Client: How does an antibody grip a mostly helical surface where acidic and basic side chains crowd around hydrophobic ones? That is the problem on PhnG, a phosphonate C-P lyase system protein from Bacillota.

The target sequence: MRRRERTEILIQGSEDIAKEFAKEIAMKYKVTVIQKPESALVLLKTRETAKKSLFYLGEMLVTECTVQIQDSIGIGIVKGHREELAQSLAIIDAAYQADLGETRLWSHALENEKKNIQKNLQELNRSILRTKVNFETMDVQ

My starting Fv: VH: QVKLVESGGGVVQPGRSLRLSCEASGFDLSEYETHWVRQAPGKGLEWVAVISAVLNLKYYADSVKGRFTISRDNSKNTVFMQMDSLRAEDTAVYYCHRETGGPGGYSDYWGQGTLVTVSS VL: DIQMTQSPSTLSASVGDRVTITCRASQSISSRLAWYQQKAGKAPKLLIYKASSLESGVPSRFSGSGSETDFTLTISSLQPDDVATYYCQQNKDAQLTFGQGTKVEIK

In silico complex, binder last:
Amino acid sequence: MRRRERTEILIQGSEDIAKEFAKEIAMKYKVTVIQKPESALVLLKTRETAKKSLFYLGEMLVTECTVQIQDSIGIGIVKGHREELAQSLAIIDAAYQADLGETRLWSHALENEKKNIQKNLQELNRSILRTKVNFETMDVQ
Amino acid sequence: QVKLVESGGGVVQPGRSLRLSCEASGFDLSEYETHWVRQAPGKGLEWVAVISAVLNLKYYADSVKGRFTISRDNSKNTVFMQMDSLRAEDTAVYYCHRETGGPGGYSDYWGQGTLVTVSS
Amino acid sequence: DIQMTQSPSTLSASVGDRVTITCRASQSISSRLAWYQQKAGKAPKLLIYKASSLESGVPSRFSGSGSETDFTLTISSLQPDDVATYYCQQNKDAQLTFGQGTKVEIK
Repeated sequence: MRRRERTEILIQGSEDIAKEFAKEIAMKYKVTVIQKPESALVLLKTRETAKKSLFYLGEMLVTECTVQIQDSIGIGIVKGHREELAQSLAIIDAAYQADLGETRLWSHALENEKKNIQKNLQELNRSILRTKVNFETMDVQ
Repeated sequence: QVKLVESGGGVVQPGRSLRLSCEASGFDLSEYETHWVRQAPGKGLEWVAVISAVLNLKYYADSVKGRFTISRDNSKNTVFMQMDSLRAEDTAVYYCHRETGGPGGYSDYWGQGTLVTVSS
Repeated sequence: DIQMTQSPSTLSASVGDRVTITCRASQSISSRLAWYQQKAGKAPKLLIYKASSLESGVPSRFSGSGSETDFTLTISSLQPDDVATYYCQQNKDAQLTFGQGTKVEIK
């Protein structure tokens, strides 16, 4: 499982998973905070095709955190004001970079959560389509 | 001071059940993953099951999946293994084992084992 | 399921000899390999973790090397106290697996 996919699962899945993994590491390892959880703004950009000019679409609030475990750096970035999750993601990222033994069982849990996320998205899509049809039939006037 | 003590072994007929216990002292089982490893007489080591420190994640060897259940009671600082539908090939010494990384290196502790004999 | 193939099955050597035991994984396990020593009638004891890291209290004549699929445990100078069965174990997957074991004897 690649770093990007792991992080997406932890963000999109149950927040308790990230919290519990980070807790397991923090109980047993020295976690050095390099950058405490802090809000930041990320600029959204696009290039206007006709004039090839840079275009700002807006700003996105993120929370970032950076930690170190042994000789490895972990980074947590998540949309919104989510300090605990950003720190949890940083600790988890550092644990994987340091190749800590605890990550072995985590990888299997993350594969299962990926399946749950996909299942929930499929059920949401079915619910949206059903609601859309009902709305259209009710609004025939 | 870290110690693991297994119990619950014995002689049973095929198809019967046994419950193994692993009691820990000197550390809190809720902080570490705990394994069961078995060794048939004159044979090598075979991993059986694990329960994780967090989220109670449970994994089993294919040879015991569906028949064995690992669990933990934190108030008793004890891990259990319920063994149902026992077979002759389940005859072994069963070890409780704590293995994980940690501050200052790898952490590795084994109990002395408990013998399970499944025979007619 | 990751299979671990260990060789030789038995090894007989003289005190002072260099002893080499090999272990091959059926797929890449990076460096997630441990070596255990088991003396008769005793529980196993960890010698090497992460393929090459020596566990605390283990004599320096023991060393481990290798990565990915091929790993080696070396005893630089065999001692009488090293008579035991040695197992490799992968800890990459949630389902752990051991090699078949190597029994080391003194001639």

Consultant: It must cover the hydrophobic parts without stranding charges. Every structure and binding effect here comes from computation, not experiment. Numbering runs sequentially along each chain; antibody residues are marked heavy or light, and the rest are the target's. Your Fv is the reference until a design beats it.

Client: Do heavy E31→I, heavy G102→K and light R32→N improve recognition?

Consultant: No, predicted recognition is about the same. Heavy I31 keeps the M27 and K28 contacts, while heavy K102 loses a backbone hydrogen bond to Y29. The shorter light N32 gives up a D99 salt bridge and hydrogen bonds to L100 and T103. Those bonds may be dispensable, or their loss offset.

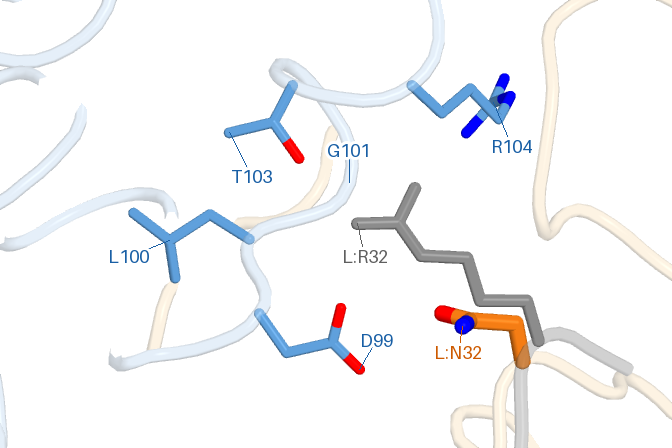
Light R32→N near target D99, L100 and T103, with the old side chain gray, the new orange and target residues blue. In every panel, a dashed line is a polar contact in that particular model; the text goes by what most predictions agree on, which may be fewer bonds.

Client: Do heavy A53→I, heavy P103→R, light K50→R and light A94→F improve complementarity?

Consultant: No, modelled binding worsens. Heavy I53 still touches E24, heavy R103 bonds to the Q97 and A98 backbone, light R50 pairs with D99, and light F94 adds L105 to its H108 contact. But heavy E33 trades R104 for K28 and lands near E24 and E102, where repulsion may outweigh the gains.

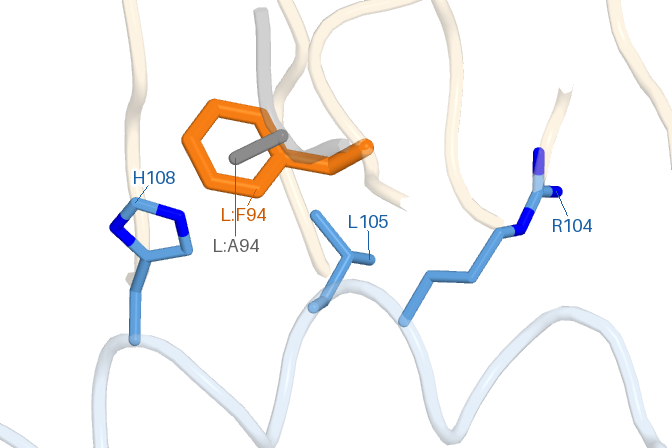
Light A94→F beside target R104, L105 and H108.

Client: I'm worried heavy A53→G, heavy L57→H and light K92→Q might wreck binding. Should I be?

Consultant: Yes, it is predicted to fall sharply. Heavy G53 loses E24, and heavy H57 only grazes A109, where leucine rested. Light 92 stays peripheral. Lost nonpolar contact from CDR-H2 is a plausible cause.

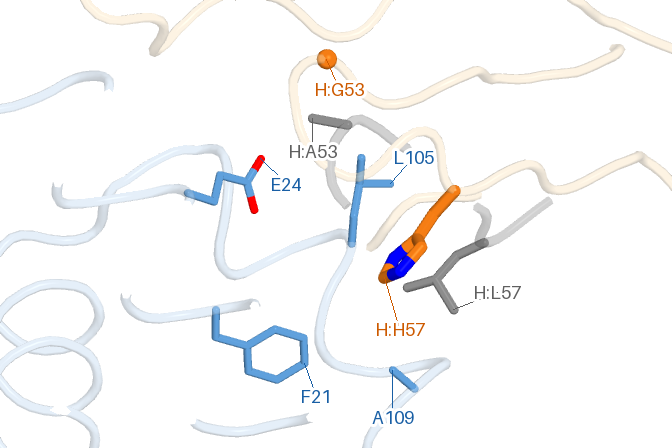
Heavy L57→H and A53→G near target F21, E24, L105 and A109.

Client: Is recognition better with heavy L55→T and Y59→F?

Consultant: No, it is predicted to be much the same. Heavy T55 retains E20 and F21 and adds E24. Heavy F59 still lies against L105 and H108, suggesting the ring matters more than the hydroxyl.

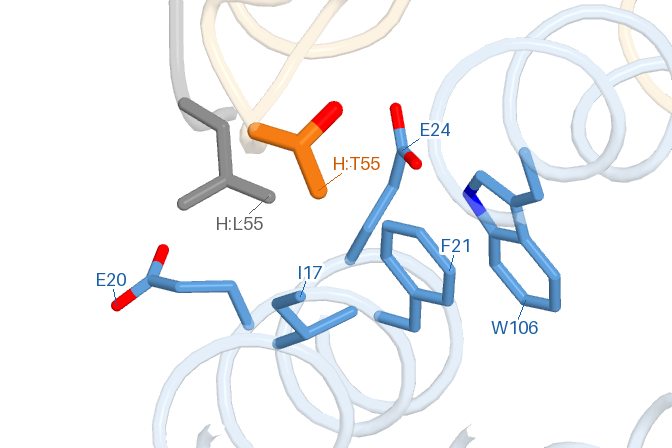
Heavy L55→T beside target E20, F21 and E24.

Client: Do heavy L55→W, light R32→Y and light A94→E make a better fit?

Consultant: No, predicted binding is far worse, with no reliable pose. Tryptophan might crowd E20 and F21, tyrosine cannot form the D99 salt bridge, and a charge replaces the methyl against H108. Any could contribute.

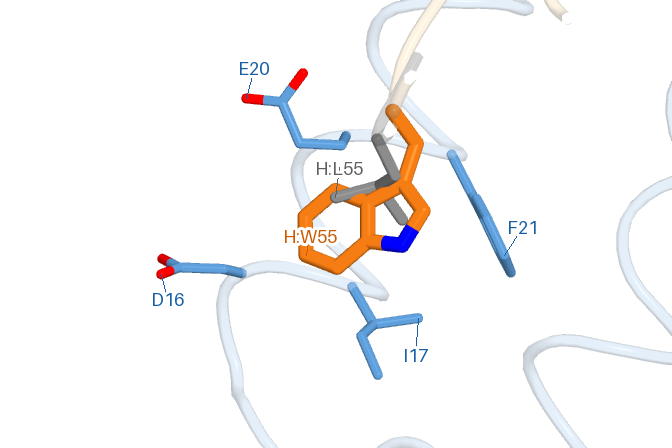
Heavy L55→W near target E20 and F21.

Client: Should I worry about heavy G101→F with light R32→Y?

Consultant: Yes, expected binding drops steeply and the complex cannot be placed with confidence. A rigid ring may not fit where glycine skimmed K28, Y29 and E102, though light Y32 is again a suspect.

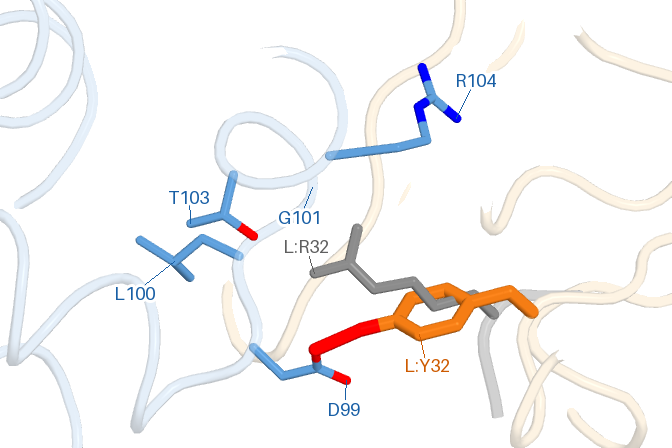
Light R32→Y near target D99, L100 and T103.

Client: Do heavy L57→P and light D93→L help recognition?

Consultant: No, it is predicted to be far poorer, without a dependable pose. Light D93 only brushed R104, whereas heavy L57 leaned on A109. Proline could remove that contact and distort CDR-H2.

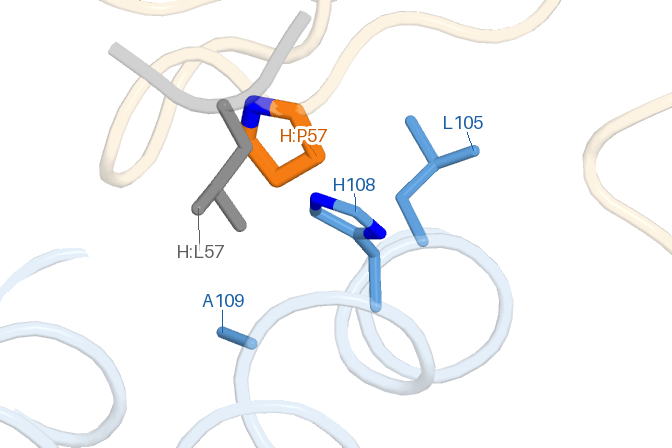
Heavy L57→P near target L105, H108 and A109.

Client: Does complementarity improve with heavy V54→Q, T100→D, G102→T and P103→R?

Consultant: Yes, predicted binding improves, making this the reference. Heavy D100 turns a glancing contact with K28 into a salt bridge, a plausible contributor. Heavy Q54 shifts from E20 and E24 to E24 and M27, heavy T102 keeps the Y29 bond, and heavy R103 makes no lasting contact. Heavy G101 also gains a backbone bond to target G101.

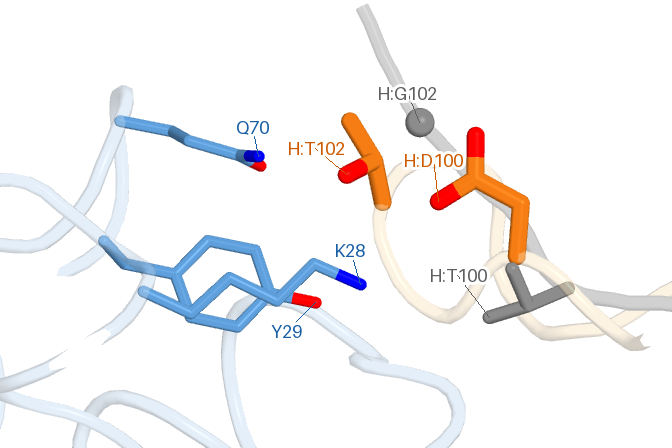
Heavy G102→T and T100→D near target K28, Y29 and Q70, with the old binder overlaid on the new pose.

Client: Might heavy E31→L and light Q95→A damage binding?

Consultant: No, they should enhance it, and both join the reference. Heavy L31 keeps its backbone bond to K28 and now packs against it, probably using lysine's hydrocarbon stem. Light 95 stays off the target. Heavy T102 gains a bond to Q70, although heavy E33 loses R104 and approaches the like-charged E24.

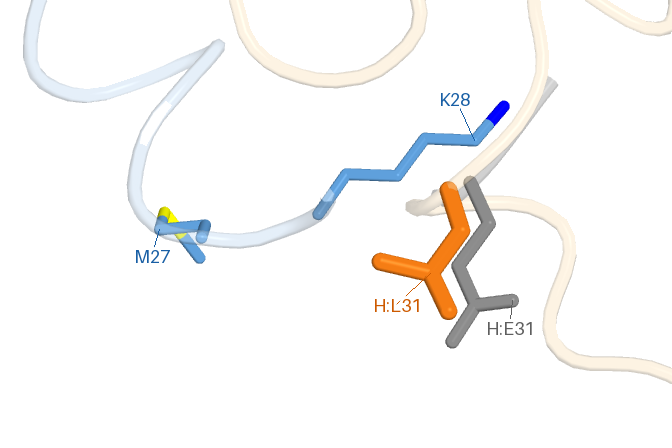
Heavy E31→L beside target M27 and K28.

Client: Do heavy L57→K, heavy G101→A and light A94→F sharpen recognition?

Consultant: No, modelled recognition collapses, leaving no trustworthy pose. Lysine brings charge to leucine's spot on L105 and A109, and phenylalanine may crowd R104 and L105. Whether heavy A101 disturbs the backbone bond to target G101 is unknown.

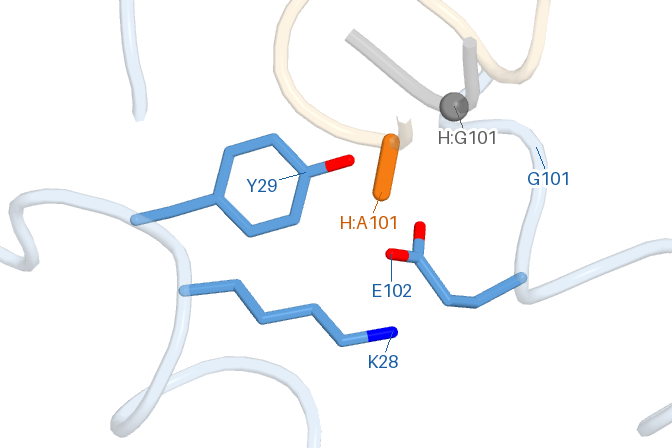
Heavy G101→A near target K28, Y29, G101 and E102.

Client: Is the fit better with heavy G104→F, light R32→Y and light N91→R?

Consultant: No, computed binding is much weaker. Both rings contact D99, but its salt bridge is gone. Heavy 104 and light 91 also lose their backbone bonds to target R104, which may disfavor another arginine nearby.

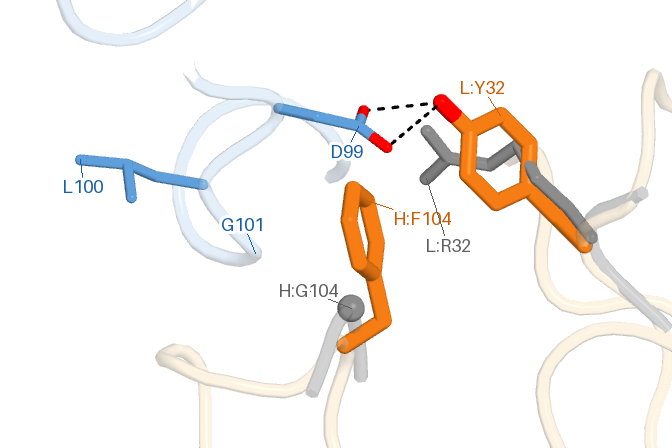
Heavy G104→F and light R32→Y near target D99, L100 and G101, with the old binder overlaid on the new pose.

Client: Are heavy L55→T and light N91→Y cause for concern?

Consultant: Yes, binding is predicted to worsen. Heavy T55 touches the same residues as leucine. Light Y91 keeps the backbone bond to R104 but loses the packing, and heavy T102 lets go of Y29 and Q70. Threonine seemed tolerated earlier, so I suspect the tyrosine.

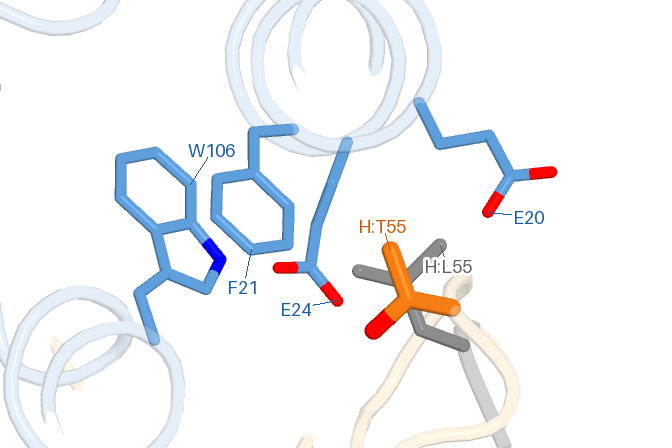
Heavy L55→T near target E20, F21, E24 and W106.

Client: Does recognition benefit from heavy L57→F, heavy T102→P and light N91→T?

Consultant: No, the predicted loss is large. Heavy F57 swaps L105 for F21, and light T91 stops packing against R104. Heavy P102, lacking an amide hydrogen, loses the Y29 and Q70 bonds and may reshape CDR-H3.

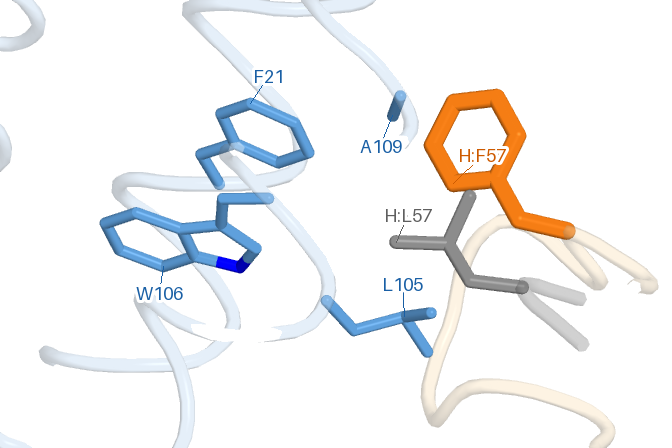
Heavy L57→F among target F21, L105, W106 and A109.

Client: Do heavy E33→R, A53→R, L55→I and G105→Y improve the fit?

Consultant: No, predicted binding deteriorates badly, and no convincing pose emerges. Arginines might seem to suit E24, but K28 and R104 are nearby and space may be short. Heavy G105's backbone bond to R104 is also at risk.

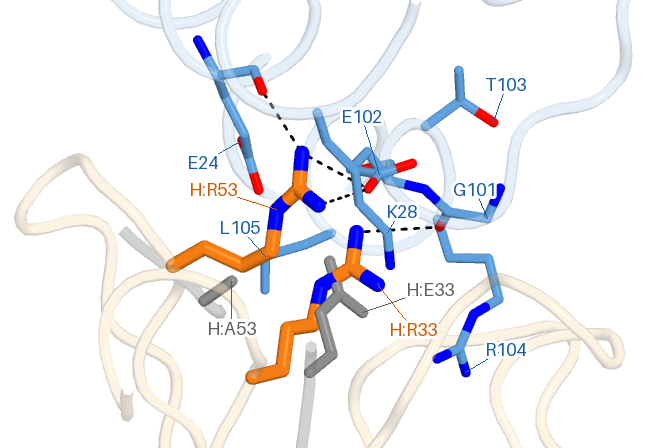
Heavy E33→R and A53→R near target E24, K28, E102 and R104.

Client: Could heavy E33→L, L55→T and G101→M spoil binding?

Consultant: No, they are expected to strengthen it, and this becomes the reference. Heavy L33 removes the charge near E24 and rests against E102 and L105. Heavy T55 now hydrogen-bonds to E24, as does the heavy A53 backbone. Heavy M101 keeps its backbone bond and packs against target G101 and R104; flexibility may let it fit. Together these apparently outweigh lost CDR-H3 bonds to Y29, Q70 and R104.

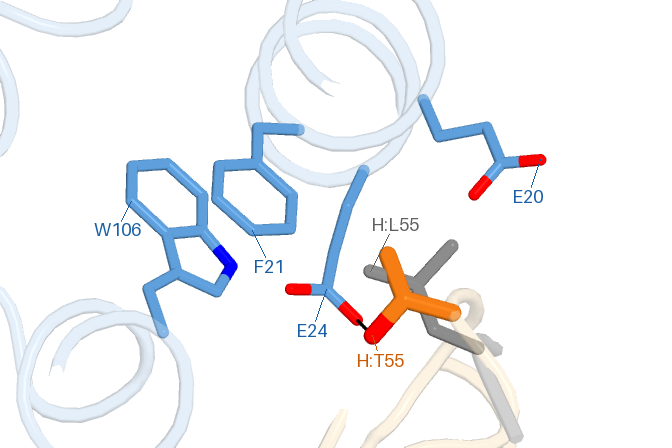
Heavy L55→T alongside target E20, F21, E24 and W106.

Client: Do heavy A53→K and T55→Y give better recognition?

Consultant: No, it is predicted to be far worse, with the pose uncertain. Both replace small residues bonded to E24, and the added bulk may push the loop off the helix.

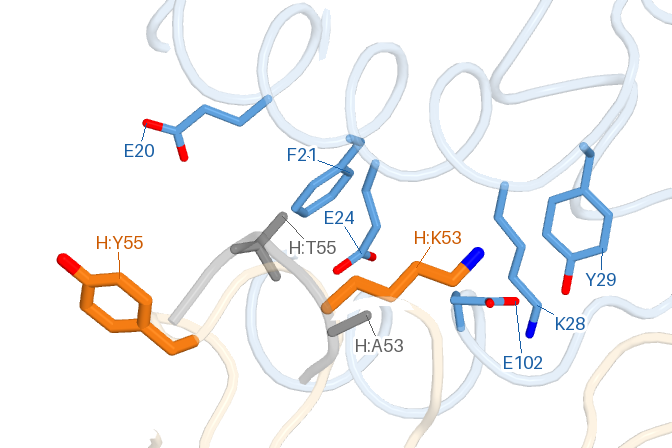
Heavy T55→Y and A53→K near target E20, F21, E24 and K28, overlaid on the earlier design's pose.

Client: Do heavy S52→Q and A53→N improve complementarity?

Consultant: No, modelled binding falls greatly. Heavy Q52 gains a hydrogen bond to E24, but heavy N53 loses its hold there. Contacts from heavy L31 and Y32 to K28 and heavy V50 to L105 also disappear, suggesting a wider shift.

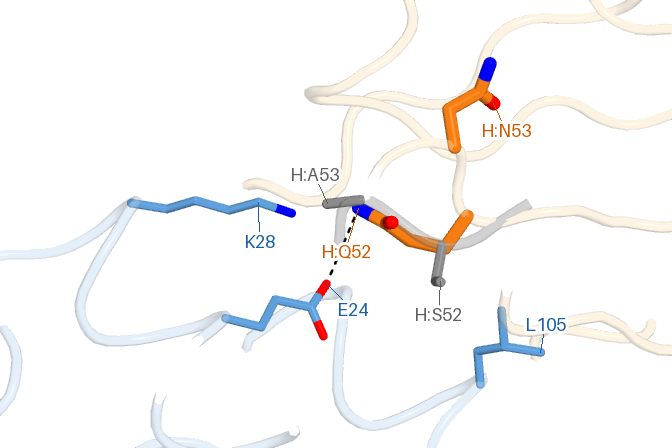
Heavy S52→Q and A53→N near target E24, K28 and L105.

Client: Which design comes out on top?

Consultant: The one that adds heavy L33, T55 and M101. It has a confidently modelled interface and is predicted to bind far better than the start.

Its sequence: VH: QVKLVESGGGVVQPGRSLRLSCEASGFDLSLYLTHWVRQAPGKGLEWVAVISAQTNLKYYADSVKGRFTISRDNSKNTVFMQMDSLRAEDTAVYYCHREDMTRGGYSDYWGQGTLVTVSS VL: DIQMTQSPSTLSASVGDRVTITCRASQSISSRLAWYQQKAGKAPKLLIYKASSLESGVPSRFSGSGSETDFTLTISSLQPDDVATYYCQQNKDAALTFGQGTKVEIK

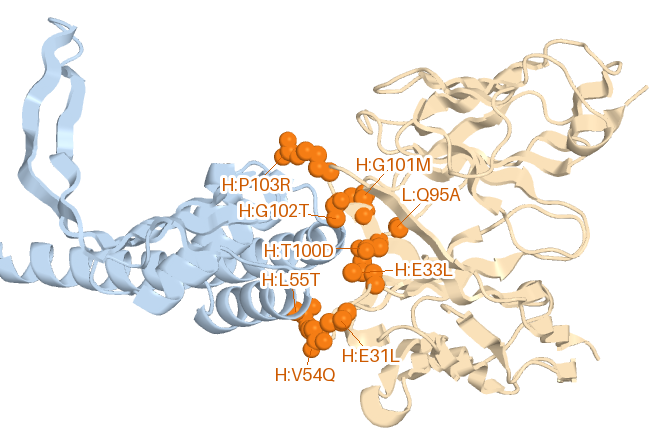
The final complex, with the target pale blue, the binder pale orange and side chains changed from the start as orange spheres.

Client: So what does this target want?

Consultant: The predictions favor aliphatic side chains at heavy 31 against K28, heavy 33 against E102 and L105, and heavy 57 against F21, L105, W106 and A109, with flexible methionine at heavy 101. Around E24, they favor alanine at heavy 53 and neutral polar residues at heavy 54 and 55. Charges fit where they have partners: heavy D100 with K28, heavy E99 with R104, and light R32 with D99. Compact light N91 and A94 flank R104.

They disfavor charge at heavy 33, bulk at heavy 53, new prolines in the contact loops, and aromatic rings at heavy 55 or light 32, 91 and 94. Every design replacing heavy A53 or L57 fares worse. Since mutations always come in groups, each single-position preference remains an inference.